The surface covered by this nanobody was a patch of neighbouring loops on zebrafish leucine-rich repeat-containing protein 39 (lrrc39), where acidic side chains lay among amides, a few basic residues and some exposed hydrophobic ones. All structures and effects here were computed, not measured: each outcome reflects how a model rated the interface it predicted.

Target sequence: MTGVTVCCGTVNSIKALWETRIKKTKDDLKKEKEQKDRRAVGRLTGAWEDRIILAKLKEKIVTEEGRVILRIEKEEWKTLPPALVQLSQIQEWQLHRIGLQRIPRFISSFQSLIVLDLSRNSVTEIPKEIGKLTRLRELLLSYNRVSYVPEELGCCENLEKLELAMNRDLDELPTQLSNLKKLSHLDLSMNQFTTIPDCVVNLPSLEWLDMGSNILETLPDNIHRMEKLHTLWLPRNELEYLPDNISRMKSLDTLVLSKNKLRDIPPLMEGMSNLRFVNFRDNPLTYDVTLPDLNEDVEEEENDREMFGREFMNFYIQEARKRGSQNFTSVLNVMLEGVSETA

Starting nanobody, numbered sequentially and not by an antibody scheme: EVQVVESGGGLVQPGGSLRLSCAASGFTFSSGSYAMAWYRQAPGNQHERVAIITSKGSTNYPDSVKGRFTISRDNAKNTGYLQMNSLKSEDTAVYYCARRYWGEYGYRPEFDYWGQGTQVTVSS

The two are predicted to dock like this:
Amino acid sequence: MTGVTVCCGTVNSIKALWETRIKKTKDDLKKEKEQKDRRAVGRLTGAWEDRIILAKLKEKIVTEEGRVILRIEKEEWKTLPPALVQLSQIQEWQLHRIGLQRIPRFISSFQSLIVLDLSRNSVTEIPKEIGKLTRLRELLLSYNRVSYVPEELGCCENLEKLELAMNRDLDELPTQLSNLKKLSHLDLSMNQFTTIPDCVVNLPSLEWLDMGSNILETLPDNIHRMEKLHTLWLPRNELEYLPDNISRMKSLDTLVLSKNKLRDIPPLMEGMSNLRFVNFRDNPLTYDVTLPDLNEDVEEEENDREMFGREFMNFYIQEARKRGSQNFTSVLNVMLEGVSETA
Amino acid sequence: EVQVVESGGGLVQPGGSLRLSCAASGFTFSSGSYAMAWYRQAPGNQHERVAIITSKGSTNYPDSVKGRFTISRDNAKNTGYLQMNSLKSEDTAVYYCARRYWGEYGYRPEFDYWGQGTQVTVSS
């Protein structure tokens, strides 16, 4: 082992070490005393405890733009107390980094809920009672531990936004998800999906889909059924080819395919007139293609060219056509010697 | 150190069967969110994914092997398997196993820990 510094022998080094240990010991003792004090309060009668807890919860309620919001951040609430039901008029839960482990079944009492934001917690399941929240527009559960989505989520008929990014074991969705007629925004990034589920392809109003950082190898042949989809994020998958029907996605404006395994670009994509932003970076494309130098005639910021990406795509398709034709033409000329070719 | 070791390859006649093993060390499949995959590479080609099993046990296969290959995992033995039936000459390749890990705060976008591979040859 090289470069290891060994603290030995000096009074100052030893003093610093002991001061660190003393501070740590004091901090640990303080935490122990705080824990004991909480346990003593927790032994109060249920009626007293409910009033104390309810008072704390009422302090977390804010009103913004006419909405009643329960907002808790960076405070430990592994579970939510049943007393919370007394505040069932709450329209938004914004509960971030509170260590929440479960969505309580009494969530069904919150019939006024429009937004349920539980991002960055430890939630492991979505209870079937979620289906009772028919006014719910947004369900945000990114950075949790959800591994299963109940079919009853399909009963949330007003749901417009669903985020389940970084739920590391999530790999499937219930078929009933296609019942969400208003769902326009779906984030399934950073999970274990091996395909785009049929229920996602069948969402009639979907406009924005992120399935980046999954383990997709192919896209479904019927991908074009997503007629309203304008933004599709698929970076960091294992896509080896794109289905020809991707060219039929007439609403598609933004397509990100960086860091996949694509070897070519389907030629029919040249006709996708609404496609403004496309990204093929870091794919093992068969042909090495360099865009012509535009510095002399066109002023463009580097970010603008990268964002548009369409110029690269079209140039690649044209070059692939030329190189494929040159190989065939070269072989034919050798075989048929003397056949005149137009210059 | 984290390693995977592939074994079980060999020479087999068309229509035959082989079972490949992927022995893992330095980590355990049951201790976290791991997907495991089998890839193959014939000379002059890039790696082709032929099977994947997610941490929850969902599997997927390309059409070229669907119905003939079966991926599985034995968490108690810390070993993955690829059962290959009805083998064709087109299945001749070096076969590799790999894993992908989802950490609590970390993201690992690529499969890693490729071993030396094991040769499968399908020939009369």
């Amino acid at each position: 082992m090289t470069g290891v510094t060994v603290c030995c022998g000096t009074v100052n080094s030893i003093k610093a070490l002991w001061e660190t240990r003393i501070k740590k010991t004091k901090d640990d003792l303080k935490k122990e005393k705080e824990q004991k004090d909480r346990r003593a309060v927790g032994r109060l009668t249920g009626a007293w405890e409910d009033r104390i807890i309810l008072a704390k919860l009422k302090e977390k309620i804010v009103t913004e733009e006419g909405r009643v919001i329960l907002r808790i951040e960076k405070e430990e609430w592994k579970t939510l107390p049943p007393a919370l039901v007394q505040l069932s008029q709450i329209q938004e839960w914004q509960l971030h980094r509170i260590g929440l482990q479960r969505i309580p079944r009494f969530i069904s009492s919150f019939q006024s809920l429009i937004v349920l934001d539980l991002s960055r917690n430890s939630v492991t399941e979505i209870p079937k009672e979620i289906g009772k929240l028919t006014r719910l527009r947004e369900l945000l559960l990114s950075y949790n531990r959800v591994s299963y989505v109940p079919e009853e989520l399909g009963c949330c008929e007003n749901l417009e936004k669903l985020e389940l990014a970084m739920n590391r074991d999530l790999d499937e969705l219930p078929t009933q998800l296609s019942n969400l007629k208003k769902l326009s925004h779906l984030d399934l990034s950073m999970n274990q999906f091996t395909t785009i589920p049929d229920c996602v392809v069948n969402l009639p109003s979907l406009e924005w889909l992120d399935m980046g950082s999954n383990i997709l190898e192919t896209l479904p042949d019927n991908i074009h059924r997503m007629e309203k989809l304008h933004t599709l994020w698929l970076p960091r998958n294992e896509l080896e080819y794109l289905p020809d029907n991707i060219s039929r996605m007439k609403s598609l404006d933004t397509l990100v395919l960086s860091k996949n395994k694509l070897r070519d670009i389907p030629p029919l994509m040249e006709g996708m007139s609404n496609l403004r932003f496309v990204n093929f970076r870091d794919n093992p494309l068969t042909y090495d293609v360099t865009l012509p130098d535009l510095n002399e005639d066109v002023e463009e910021e580097e970010n603008d060219r990268e964002m548009f990406g369409r110029e690269f795509m079209n140039f690649y398709i044209q070059e692939a056509r030329k190189r494929g034709s040159q190989n065939f033409t070269s072989v034919l000329n050798v075989m048929l010697e003397g056949v005149s070719e137009t210059a | 150190e984290v390693q995977v070791v592939e074994s079980g390859g060999g020479l087999v006649q068309p229509g035959g069967s082989l079972r490949l093993s992927c022995a893992a060390s330095g980590f355990t499949f049951s201790s976290g969110s791991y997907a495991m995959a089998w890839y193959r590479q014939a000379p002059g080609n890039q790696h082709e994914r032929v099977a994947i099993i997610t941490s929850k046990g969902s599997t997927n296969y390309p059409d070229s092997v669907k119905g003939r290959f079966t991926i599985s995992r034995d968490n108690a033995k810390n070993t993955g398997y690829l059962q290959m039936n009805s083998l064709k000459s087109e299945d001749t390749a070096v076969y590799y196993c790999a894993r992908r890990y989802w950490g609590e705060y970390g993201y690992r976008p690529e499969f890693d820990y490729w071993g030396q591979g094991t040769q499968v040859t399908v020939s009369s």

At the start, the binder's CDR2 hydrogen-bonded to target D169, D171 and Q192. In CDR3, W102 lay against target R168, N191, Q192 and I215, while framework Y39 and R49 reached target E238. Each step was made from the best design so far and compared with it.

The first step changed T to N at position 54, W to R at position 102 and F to W at position 111, for a large predicted loss. Binder T54 had hydrogen-bonded to target D171, and both W102 and F111 had covered target I215. The variant could not be placed reliably, so its contacts were unknown. Putting an arginine in place of a broad ring beside target R168 was a plausible cause, although no substitution was tested alone.

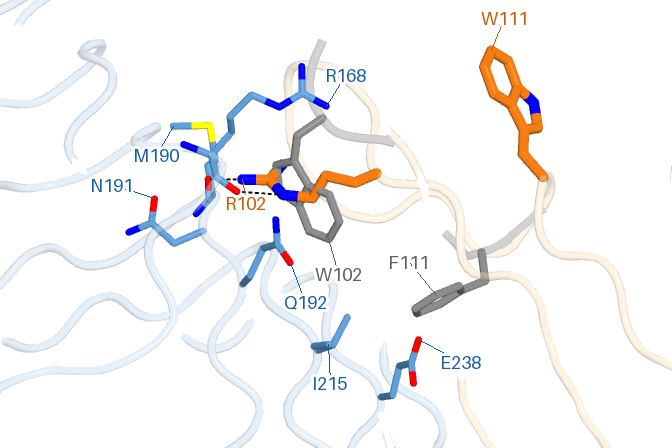
W to R at position 102 and F to W at position 111, with old side chains gray, new ones orange and target residues, including R168, Q192, I215 and E238, blue. The close-ups each come from a single predicted structure, whose polar contacts are dashed; a bond that most other predictions lack is treated as absent in the text.

Next, R to T at position 100 and G to Y at position 103 were predicted to impair binding severely. In CDR3, R100 had hydrogen-bonded to the backbone of target S213 and N214, and G103 had grazed target M166 and R168. No trustworthy pose emerged. Threonine may have been too short to keep those bonds, or tyrosine too bulky for the loop.

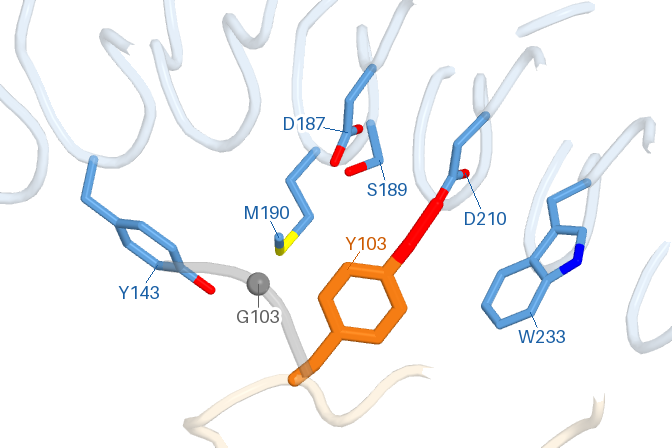
G to Y at position 103, with the old binder overlaid on the new pose and target residues including Y143, M190 and W233.

The third step combined P to R at position 62, R to A at position 99 and F to Y at position 111, and gave a predicted gain. Framework P62 had only brushed target E217, whereas arginine formed salt bridges to E217 and E240, despite the like charge of target R263 nearby. In CDR3, position 99 had no lasting contact before or after, and Y111 gave up the phenylalanine's packing on target I215 and E238. The new charge pairs were the likeliest explanation, though their effect was not isolated. All three substitutions were carried forward.

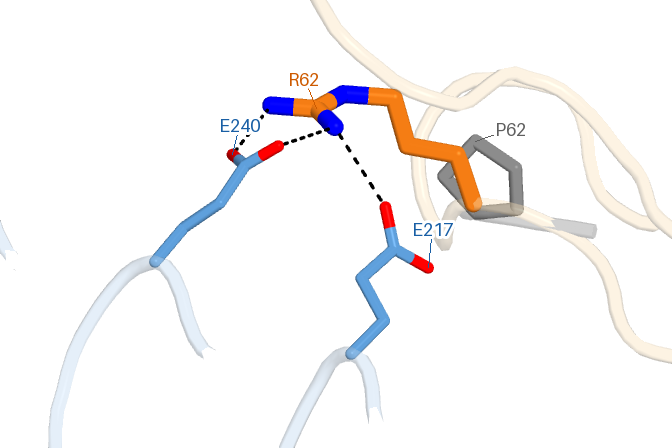
P to R at position 62, beside target E217 and E240.

Changing R to K at position 62, G to D at position 103 and Y to W at position 107 left predicted binding about the same. Binder K62 kept the bridges to target E217 and E240, suggesting that either positive side chain could serve. In CDR3, D103 stayed at the margin, while W107 settled on target I215 and E238, where the tyrosine by now had no stable contact. That packing brought no net benefit, and the variant was dropped.

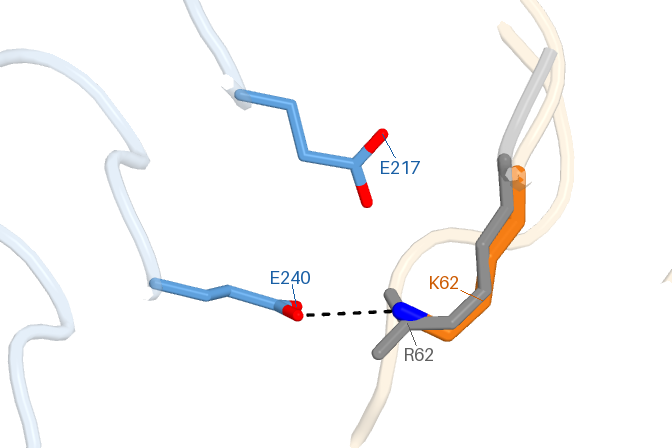
R to K at position 62, with target E217 and E240.

The fifth step took R to K at position 62 and Y to W at position 107 together with P to D at position 109, with no appreciable predicted change. The lysine again paired with target E217 and E240. Neither CDR3 position held on to the target before or after, so the tryptophan's packing seemed to depend on the rest of the loop.

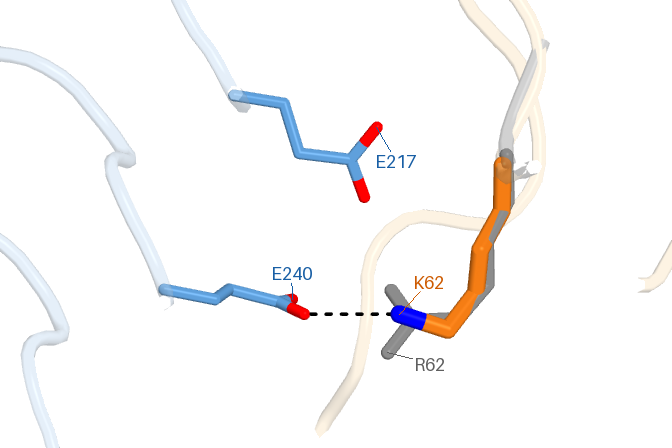
Target E217 and E240 alongside R to K at binder position 62.

On its own, G to S at position 103 was predicted to be neutral. Serine skimmed target M166 and R168 as glycine had. Elsewhere, binder E1 paired with target K15, and binder V2 and F27 met target W18, but these added contacts did not displace the best design so far.

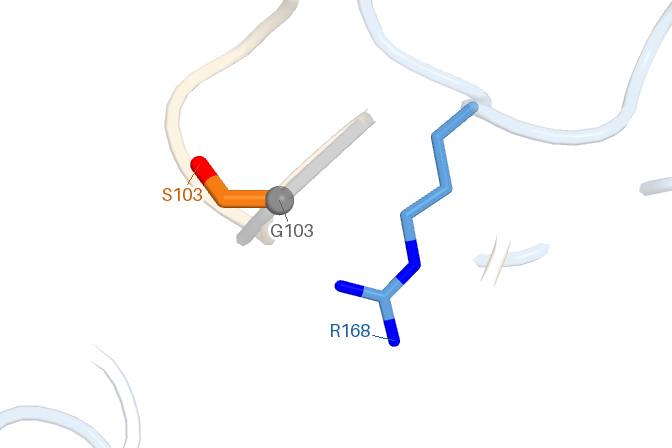
G to S at position 103 near target R168, with the old binder superimposed on the new pose.

In the seventh step, G to D at position 32, R to K at position 62 and Y to W at position 107 made little difference to predicted binding. D32 in CDR1 came only into glancing contact with target D169, as did W107 with target R236, and K62 preserved the salt bridges. Binder R100 and Y105 gained packing on target I215 and Y143, while binder Q46 lost a hydrogen bond to target R263. These shifts may have offset one another.

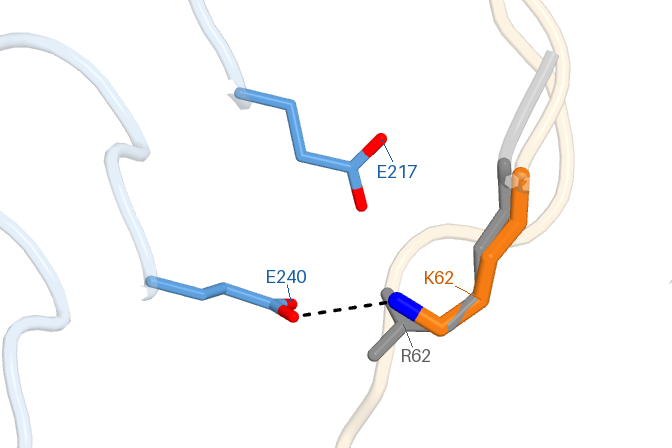
R to K at position 62, shown against target E217 and E240.

Then R to K at position 100 produced a slight predicted gain. By this stage the CDR3 arginine was forming a salt bridge with target E238, and lysine did the same. The contacts did not explain the difference, though the smaller charged group may have fitted more easily. K100 joined the best design so far.

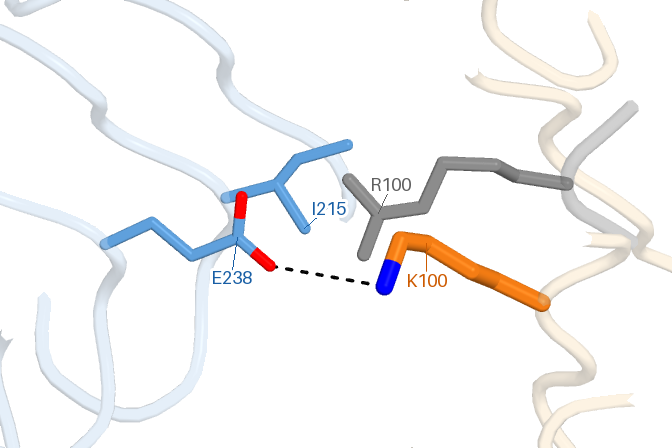
R to K at position 100, with target I215 and E238.

The ninth step, R to K at position 62, K to R at position 100 and Y to L at position 101, was predicted to impair binding slightly. Both basic positions retained their salt bridges, and L101 lost the tyrosine's faint contact with target R168. Undoing the previous substitution could have been enough to account for the result, so the leucine was not necessarily at fault.

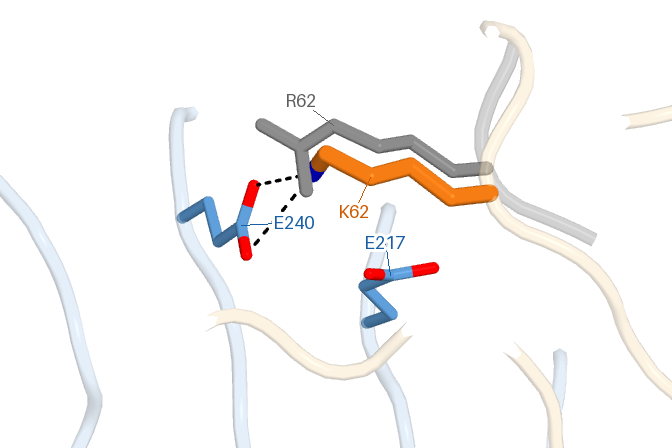
R to K at position 62, next to target E217 and E240.

Substituting T to R at position 54, K to S at position 56 and E to Y at position 104 brought a large predicted loss. In CDR2, T54 had hydrogen-bonded to target D171, while K56 had paired with that same acid and bonded to the backbone of target S147. E104 in CDR3 had been peripheral. Without a dependable pose the cause remained uncertain, but serine lacks lysine's reach and charge, and arginine may have crowded a site suited to threonine.

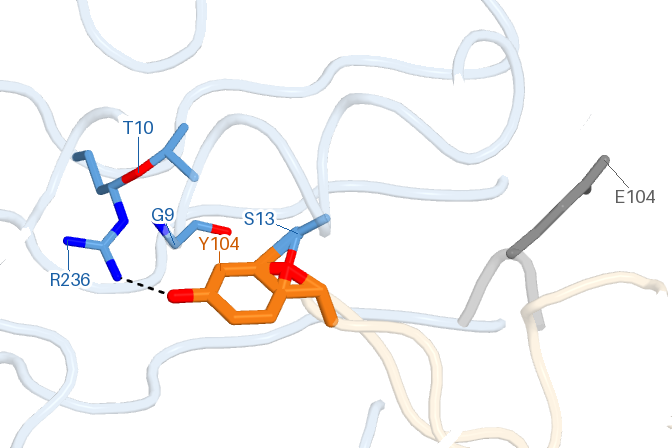
E to Y at position 104, with the old binder overlaid on the new pose and target G9, T10, S13 and R236.

With S to Y at position 33 and E to W at position 104, predicted binding held level. In CDR1, Y33 still leaned on target R168 but exchanged the serine's hydrogen bond to target D169 for packing. W104 hardly reached the target despite its size. Changes elsewhere were mixed: binder E110 paired with target R236, for example, while binder D112 came near the like charge of target E238. Neither substitution was kept.

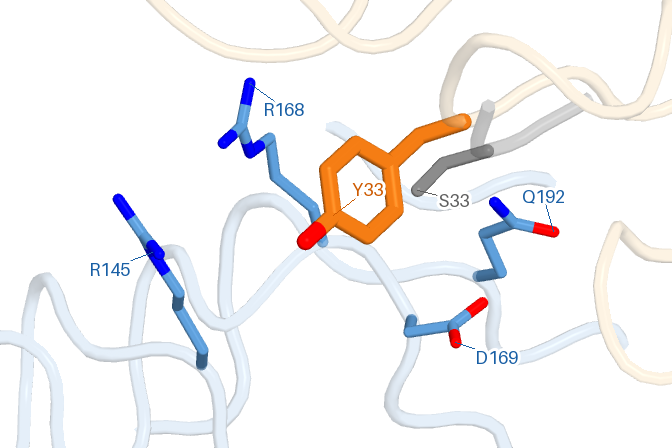
S to Y at position 33, among target R145, R168, D169 and Q192.

The twelfth step changed S to N at position 58, G to S at position 103, Y to W at position 107 and Y to F at position 111, and was predicted to improve binding slightly. N58 in CDR2 kept the hydrogen bond to target D171 and added packing against it. W107 lay across target N214, I215 and E238, where tyrosine had found no steady hold. S103 remained marginal, and position 111 stayed off the target. The extra packing probably helped, but W107 had also appeared in neutral combinations, so no one substitution could be credited. All four were carried forward.

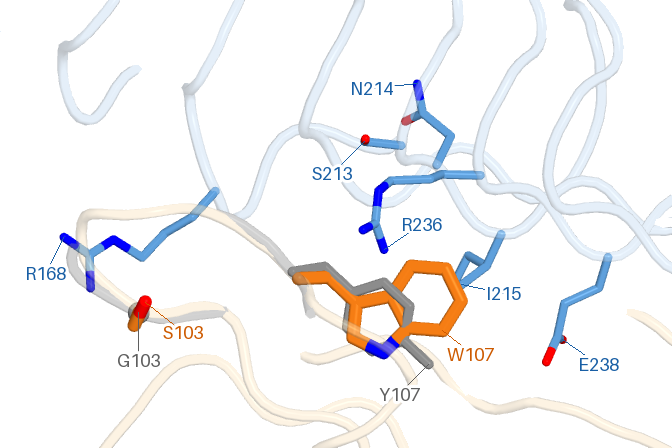
Y to W at position 107 and G to S at position 103, with the old binder superimposed on the new pose and target residues including R168, N214, I215 and E238.

After that, N to K at position 58 and E to W at position 104 led to a large predicted loss. Locally both looked reasonable: K58 lay against target D171 and E172, bonding to the D171 backbone, and W104 now rested on target Y143 and M166. Binder S33 and Y101 also gained hydrogen bonds. However, binder K56 lost its bridge to target E172, and W102 lost its packing on target R168 and its bond to the backbone of target N191. Since W104 had been tolerated in another combination, suspicion fell on K58, which may have competed with K56 for the same acids.

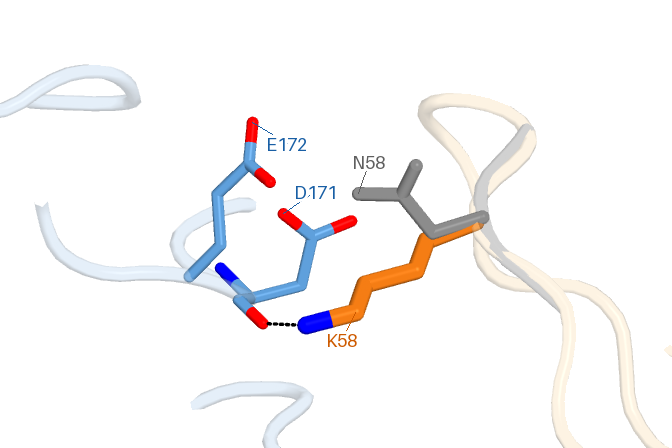
N to K at position 58, beside target D171 and E172.

The single substitution K to N at position 56 was predicted to impair binding. Asparagine hydrogen-bonded to the backbone of target S147 and D169, but lacked the lysine's packing and its salt bridges to target D171 and E172. Binder I52, T54 and W107 each lost some packing too. Hydrogen bonds alone apparently could not replace a long, positive side chain on this acidic loop, and K56 stayed.

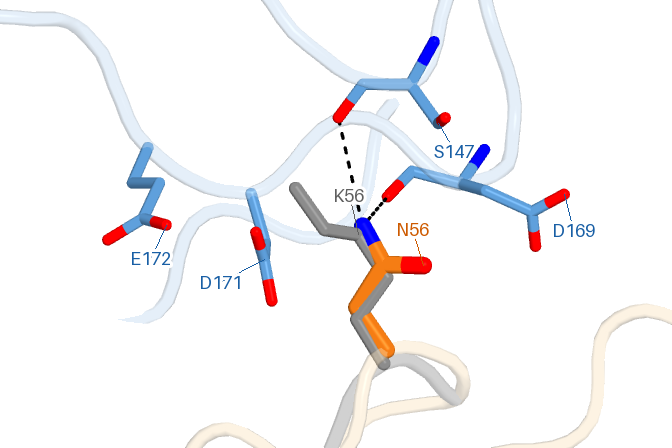
K to N at position 56, with target S147, D169, D171 and E172.

The best design overall came from the twelfth step, with a confidently modelled interface and a large predicted gain over the start. It differed by N58, R62, A99, K100, S103 and W107, position 111 having returned to phenylalanine.

Final sequence: EVQVVESGGGLVQPGGSLRLSCAASGFTFSSGSYAMAWYRQAPGNQHERVAIITSKGNTNYRDSVKGRFTISRDNAKNTGYLQMNSLKSEDTAVYYCAAKYWSEYGWRPEFDYWGQGTQVTVSS

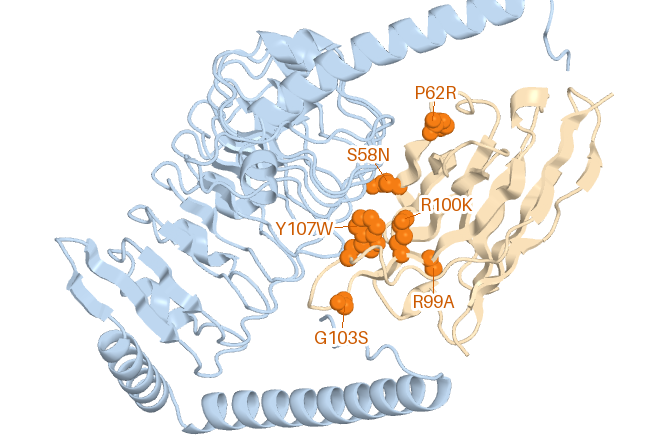
The whole final complex, with the target pale blue, the binder pale orange and side chains that differ from the start as orange spheres.

Overall, the predictions favored well-placed positive charges facing the target's acids: lysine at binder position 56 for D171 and E172, arginine or lysine at 62 for E217 and E240, and lysine, narrowly over arginine, at 100 for E238. Around target D169, D171 and Q192, the best design kept compact hydrogen-bonding side chains at binder positions 33, 54, 55 and 58. Binder I52, W102 and, with less certain benefit, W107 covered target I215, while framework Y39 and R49 held target E238. The predictions argued against removing the charge at binder position 56 and, on the weaker evidence of combined substitutions, against replacing T54 or W102, shortening position 100 to threonine, or adding a lysine at 58. Extra bulk at the binder's peripheral positions 103 and 104 offered no evident advantage.